Researcher: The target is a Shewanella hydrogenase formation chaperone of the HypC/HybG/HupF family: MCLSIPSKVVELHPDEQAVTVDTMGVKRKVSSHLLAEPLALDDYVLIHIGFVMNKIDKADAMESLALYKEIVSKLEQQEREA

The starting design is an 89-residue minibinder: SARRRLRAFRMFFRNLLAVVRELPDEDDPEADREIAEFLEERLRELEEGERTGEHEETNERVMKKLLRFMRKVLKAMRKRLKKMQAAAQ

The predicted pose of the binder on its target:
Amino acid sequence: MCLSIPSKVVELHPDEQAVTVDTMGVKRKVSSHLLAEPLALDDYVLIHIGFVMNKIDKADAMESLALYKEIVSKLEQQEREA
Amino acid sequence: SARRRLRAFRMFFRNLLAVVRELPDEDDPEADREIAEFLEERLRELEEGERTGEHEETNERVMKKLLRFMRKVLKAMRKRLKKMQAAAQ
């Protein structure tokens, strides 16, 4: 699934132009070289194919994560009923 | 809040549209066009709902349309992933 899920910055790697993000409990290192603004710990970002796309508001990130979980739940329900 | 949920939908569709445009399915451009048109229509629907203040009603309509279409989107995304892996060899 290629959907962008809000991710929290948990580690900075400025010497590599990268950050480690936590996406719903899964940590991965992603490039931040395309982002013009600085990143800090606990910032929320959107990731696209290994790149940080942009920084997002924390409350918006939380609502987006809740929406994503709801979509997945509804899709699973649809498959059971099919 | 319903307004914040509407913004979350907009974020979701904008990001998915970007993925479709950045990773085109060269074998089935008609499927890509159909998906892009669906996403663009949803974004226009969300813009109208925000303008009119009908946040909750818009969110419900958009969710229903997404769930009906989501299996097609997921199938197309899996196909892209397989083609990317094959092309990397």
């Amino acid at each position: 699934m290629c959907l962008s899920i809000p991710s929290k910055v948990v580690e900075l790697h400025p010497d590599e132009q990268a950050v480690t993000v936590d996406t719903m409990g899964v940590k991965r290192k992603v490039s931040s070289h395309l982002l013009a603004e600085p990143l800090a710990l606990d910032d929320y970002v959107l990731i696209h194919i290994g790149f940080v796309m942009n920084k997002i508001d924390k409350a918006d990130a939380m609502e987006s994560l809740a929406l994503y979980k709801e979509i997945v739940s509804k899709l699973e329900q649809q498959e059971r009923e099919a | 809040s319903a307004r914040r949920r509407l913004r979350a939908f907009r974020m979701f569709f904008r990001n998915l549209l970007a993925v479709v445009r950045e990773l085109p399915d060269e074998d089935d451009p008609e499927a890509d066009r159909e998906i892009a048109e669906f996403l663009e229509e949803r974004l226009r629907e969300l813009e109208e709902g925000e303008r009119t203040g009908e946040h909750e009603e818009t969110n419900e309509r958009v969710m229903k349309k997404l769930l009906r279409f989501m299996r097609k989107v997921l199938k197309a995304m899996r196909k892209r992933l397989k083609k990317m892996q094959a092309a990397a060899q």

How does it sit?

Modeller: Every structure and binding effect here comes from computation, not measurement. Binder helix 1 pairs Arg4, Arg5 and Arg7 with the target's acidic Asp57, Asp60 and Glu70, then runs toward the target's N-terminus. Helix 3 lies along target Glu70 to Leu75, and helix 4 reaches target Met1 and Cys2.

Researcher: What does Arg4Lys+Met11Ser+Val19Leu do to the binder? Arg4 pairs with target Asp57 and Asp60, Met11 touches Leu46 and Ile56, and Val19 meets Cys2.

Modeller: Predicted binding is reduced. No reliable pose emerges, so the cause is unclear.

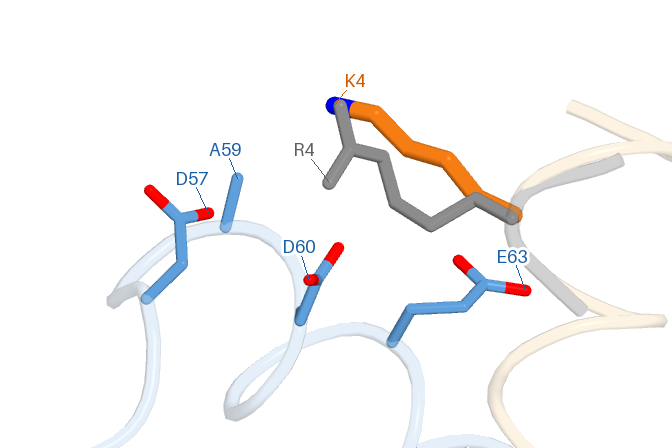
Arg4Lys near target Asp57 and Asp60, with the old side chain gray, the new orange and target residues blue. In every panel, a dashed line is a polar contact in that particular model; the text counts only contacts that most of the models share.

Researcher: And Asn15Gln+Met63Phe+Val73His? Asn15 touches target Ser4, Met63 lies against Glu70, Ile71 and Lys74, and Val73 has no lasting contact.

Modeller: This is a far better predicted binder and becomes the baseline. The pose shifts: Gln15 hydrogen-bonds to the target's Ser4 backbone, Phe63 rests on Glu70 and Lys74, and His73 stays free. The longer amide and broad ring may both help, but neither is isolated.

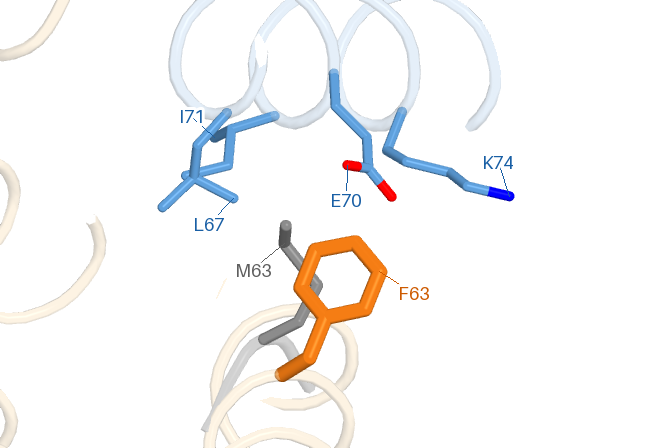
Met63Phe beside target Glu70, Ile71 and Lys74.

Researcher: What about Ala8Lys+Gln15Val+Ala87Trp? Ala8 nestles against target Glu63, Ser64 and Leu67, Gln15 bonds to Ser4, and Ala87 touches Met1.

Modeller: Predicted binding is greatly reduced, with no dependable pose. Valine cannot make glutamine's side-chain hydrogen bond, and either larger residue might crowd the interface.

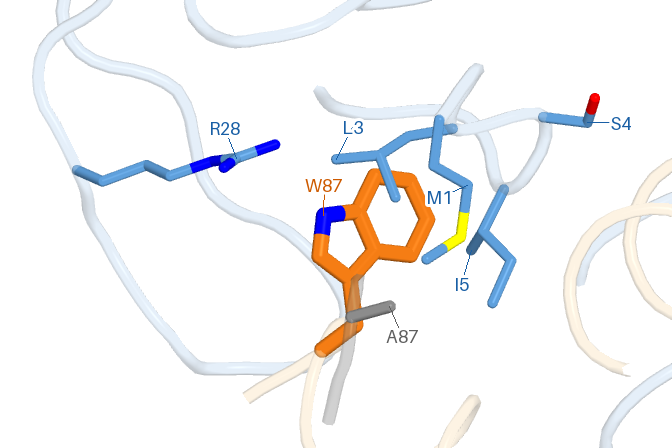
Ala87Trp laid onto the earlier pose, near target Met1, Leu3 and Arg28.

Researcher: And Arg7Gln+Leu74Ile+Leu81Phe+Gln89Met? Arg7 pairs with target Asp60, Leu74 touches Gln78 and Glu79, Leu81 grazes Tyr68 and Leu75, and Gln89 meets Val26.

Modeller: Predicted binding is essentially unchanged, so the baseline stays. Gln7 loses the salt bridge, Ile74 keeps the same neighbours, Phe81 contacts target Ile71 and Leu75, and Met89's backbone bonds to Arg28. Gains and losses may cancel.

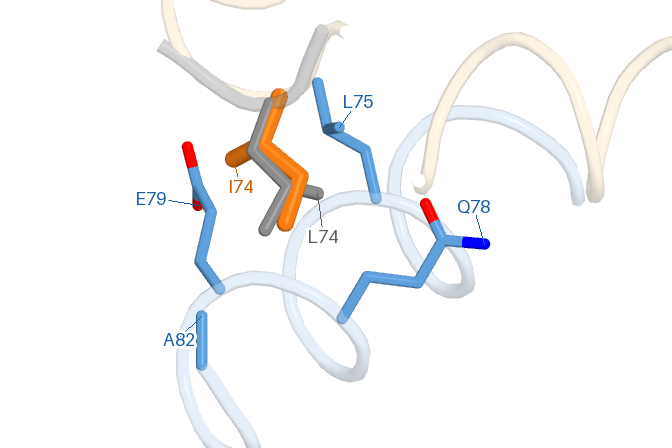
Leu74Ile beside target Gln78 and Glu79.

Researcher: What does Ala8His do alone, where alanine faces target Glu63, Ser64 and Leu67?

Modeller: It gives a much poorer predicted binder. His8 hydrogen-bonds to target Asp60 but leaves Leu67, and the salt bridges of binder Arg4 and Arg5 change. The ring probably needs more room than these closely packed helices allow.

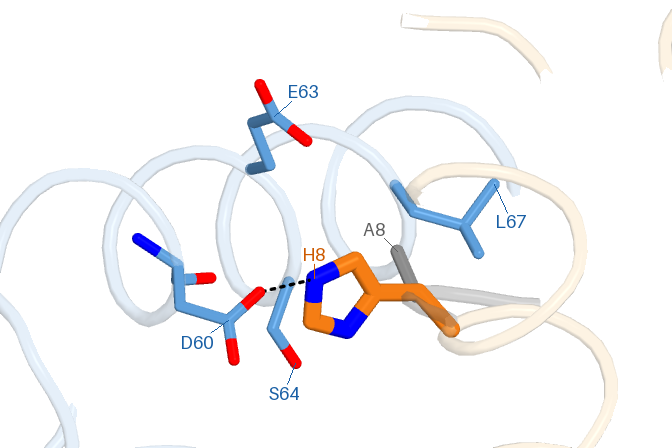
Ala8His among target Asp60, Glu63, Ser64 and Leu67.

Researcher: And Glu22Gln, in helix 1? The glutamate hydrogen-bonds to the backbone of target Met1.

Modeller: Predicted binding is about the same, and the substitution is not kept. Gln22 still touches Met1 without that bond, suggesting the bond contributes little here.

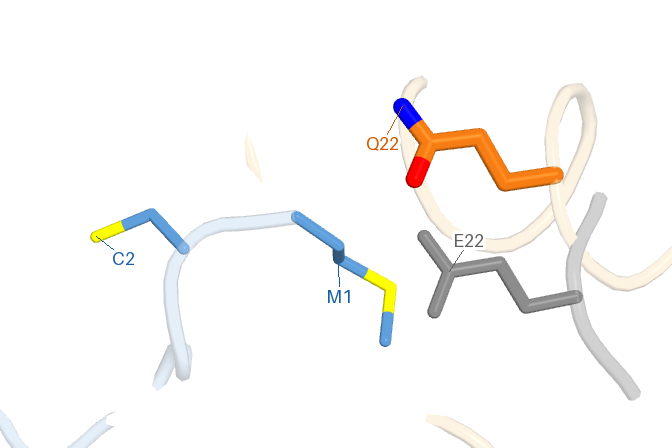
Glu22Gln beside target Met1 and Cys2.

Researcher: What about Gln85Leu, in helix 4? The glutamine only brushes target Tyr68.

Modeller: Predicted binding is improved, making this design the baseline. Leu85 settles against target Ile5 and Met24, a nonpolar patch that probably suits leucine better than an amide. The binder's Leu81 backbone also bonds to Tyr68.

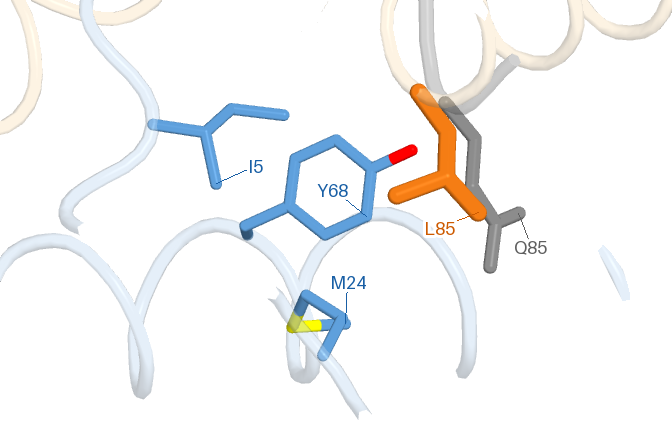
Gln85Leu near target Ile5, Met24 and Tyr68.

Researcher: And Arg4Val+Gln15Leu+Glu22Tyr+Leu67Tyr? Arg4 pairs with target Asp57 and Asp60, Gln15 bonds to Ser4, Glu22 now lacks a steady partner, and Leu67 meets Lys74 and Gln78.

Modeller: The design is a far poorer predicted binder, without a trustworthy pose. Nonpolar side chains at 4 and 15 cannot supply the former polar contacts, which may contribute.

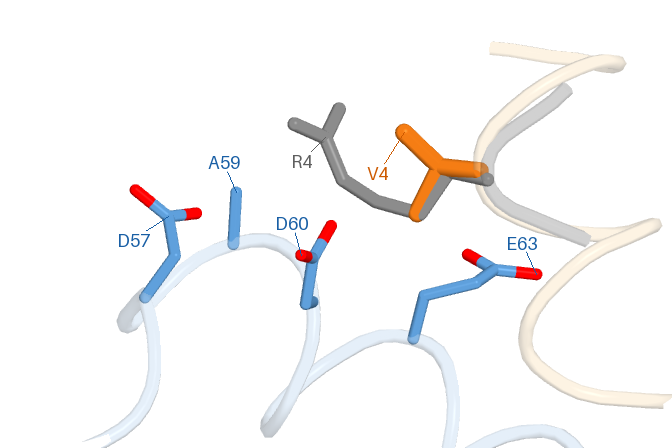
Arg4Val near target Asp57, Asp60 and Glu63.

Researcher: How about Ala8Asn, replacing the methyl against target Glu63, Ser64 and Leu67?

Modeller: Predicted binding is sharply reduced. Asn8 retains only Ser64, and binder Arg4 trades target Asp57 for Glu63, as it does with histidine. Both results suggest a site too tight for larger polar groups.

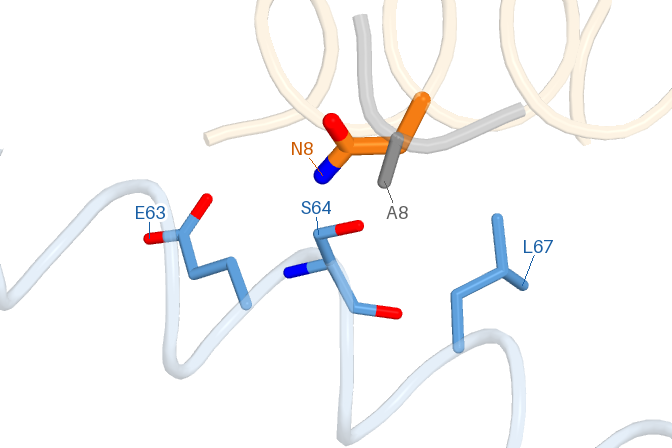
Ala8Asn beside target Glu63, Ser64 and Leu67.

Researcher: And Phe63Met+Arg78Gln+Ala87Met+Ala88Phe? Phe63 rests on target Glu70 and Lys74, Arg78 pairs with Glu79, Ala87 skims Arg28, and Ala88 contacts Ile5 and Arg28.

Modeller: This is a much poorer predicted binder. Met87 and Phe88 reach target Leu3, but Met63 makes only glancing contact, and Gln78 swaps the salt bridge for a hydrogen bond. Those losses may outweigh the added packing.

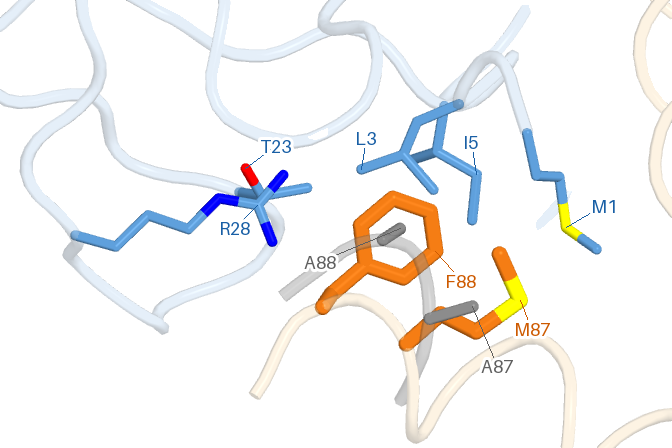
Ala88Phe and Ala87Met near target Leu3, Ile5, Thr23 and Arg28.

Researcher: What of Phe12His+Arg78Met+Leu85Val? Phe12 touches target Tyr68 and Ile71, Arg78 meets Leu75 and Glu79, and Leu85 covers Ile5 and Met24.

Modeller: Predicted binding is greatly reduced. His12 hydrogen-bonds to target Ser4 and Ser64 but leaves Ile71, Met78 loses Glu79, and Val85 loses Met24. New polar bonds apparently cannot replace the lost packing and charge pairing.

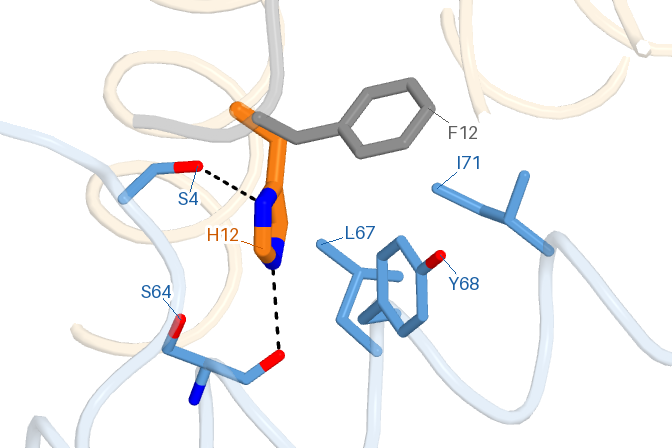
Phe12His among target Ser4, Ser64, Tyr68 and Ile71.

Researcher: And Glu26Pro+Leu39Ala+Leu74Arg+Ala87Ile? Glu26, in a loop, and Leu39, in helix 2, lack steady target contacts. Leu74 touches target Gln78 and Glu79, and Ala87 skims Arg28.

Modeller: This better predicted binder becomes the baseline. Arg74 lies against target Leu75 and Glu79, while Ile87 contacts Cys2 and Ser4 and bonds through its backbone to Arg28. Binder Ala18 and Glu22 also engage Cys2. A snugger fit around the target's N-terminus and positive charge near Glu79 may help, though Pro26 and Ala39 could act indirectly.

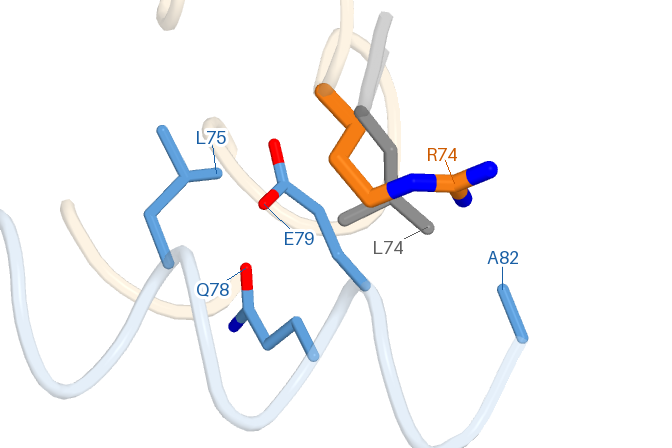
Leu74Arg beside target Leu75, Gln78 and Glu79.

Researcher: What about Leu67Asp+Arg71Trp+Leu81Ile+Ile87Val? Leu67 touches target Lys74, Arg71 pairs with Glu81, Leu81 meets Tyr68 and Ile71, and Ile87 contacts Cys2, Ser4 and Arg28.

Modeller: Predicted binding is much reduced. Asp67 gains a salt bridge to target Lys74, but Trp71 loses the one to Glu81, Ile81 hardly reaches its neighbours, and Val87 touches only Met1. Looser helix 4 packing is a plausible contributor.

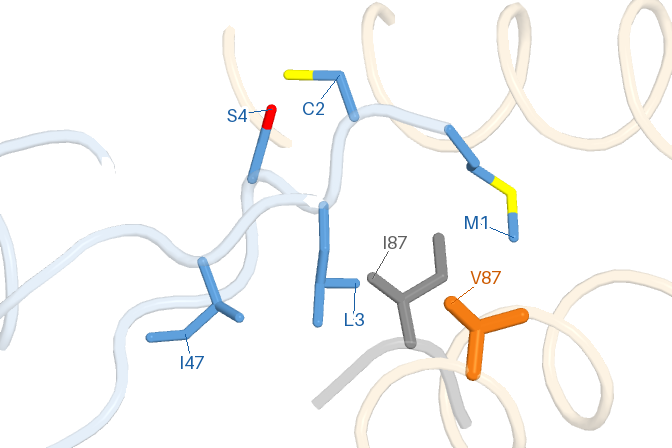
Ile87Val near target Met1, Cys2 and Ser4.

Researcher: And Arg5Tyr+Leu66Met+Met84Asp? Arg5 pairs with target Glu70, Leu66 touches Ile71, and Met84 lies on Tyr68.

Modeller: The result is a far poorer predicted binder that cannot be placed reliably. Removing a salt bridge and putting a carboxylate against an aromatic ring could both be costly.

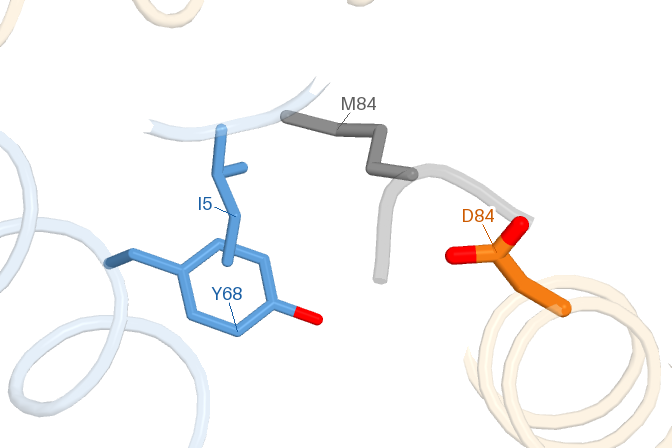
Met84Asp laid onto the earlier pose, near target Ile5 and Tyr68.

Researcher: How about Met11Ile+Glu22Tyr+Leu85Asp? Met11 touches target Pro6 and Ile56, Glu22 bonds to the Met1 and Cys2 backbone, and Leu85 now just grazes Ile5, Met24 and Tyr68.

Modeller: Predicted binding is sharply reduced. The pose shifts, leaving all three new residues in marginal contact. Lost backbone bonds and a charge near the nonpolar patch may share the blame.

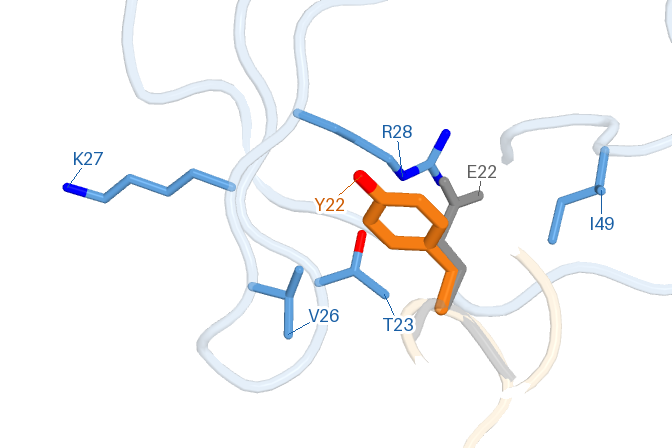
Glu22Tyr near target Arg28 and Ile49, with the old binder laid onto the new pose.

Researcher: And Phe9Leu, where the ring rests on target Leu67?

Modeller: It makes a much poorer predicted binder. Leu9 still touches Leu67, so local contacts do not explain it. Farther along helix 1, contacts with target Ile56 and Cys2 disappear, hinting that the ring helps position the helix.

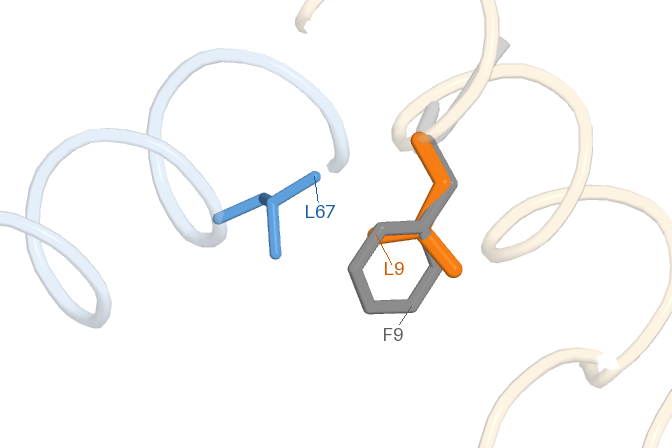
Phe9Leu beside target Leu67.

Researcher: Which design is best overall?

Modeller: The one combining Asn15Gln+Met63Phe+Val73His, Gln85Leu and Glu26Pro+Leu39Ala+Leu74Arg+Ala87Ile. It is a far better predicted binder than the start, with a confidently modelled interface: SARRRLRAFRMFFRQLLAVVRELPDPDDPEADREIAEFAEERLRELEEGERTGEHEETNERVFKKLLRFMRKHRKAMRKRLKKMLAIAQ

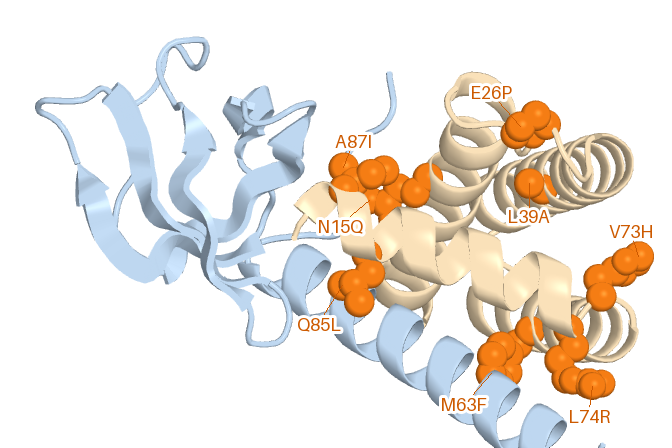
The final complex, with the target pale blue, the binder pale orange and side chains changed from the start as orange spheres.

Researcher: What does this target want from a binder?

Modeller: The predictions favor nonpolar packing flanked by positive charge. Binder Phe9, Phe12, Leu66, Met70, Leu81 and Met84 cover target Leu67, Tyr68, Ile71 and Leu75. Binder arginines 4, 5 and 7 face target Asp60 and Glu70, while arginines 71, 74 and 78 face the acidic stretch from Glu76 to Glu81.

Single substitutions give the clearest preferences on the binder: small alanine at 8, phenylalanine over leucine at 9, and leucine over glutamine at 85. Support for Gln15, Phe63, Arg74 and Ile87 comes only from combinations. The predictions argue against larger polar residues at 8 and, less directly, against aspartate at 84 or 85 and trading nonpolar packing for extra hydrogen bonds.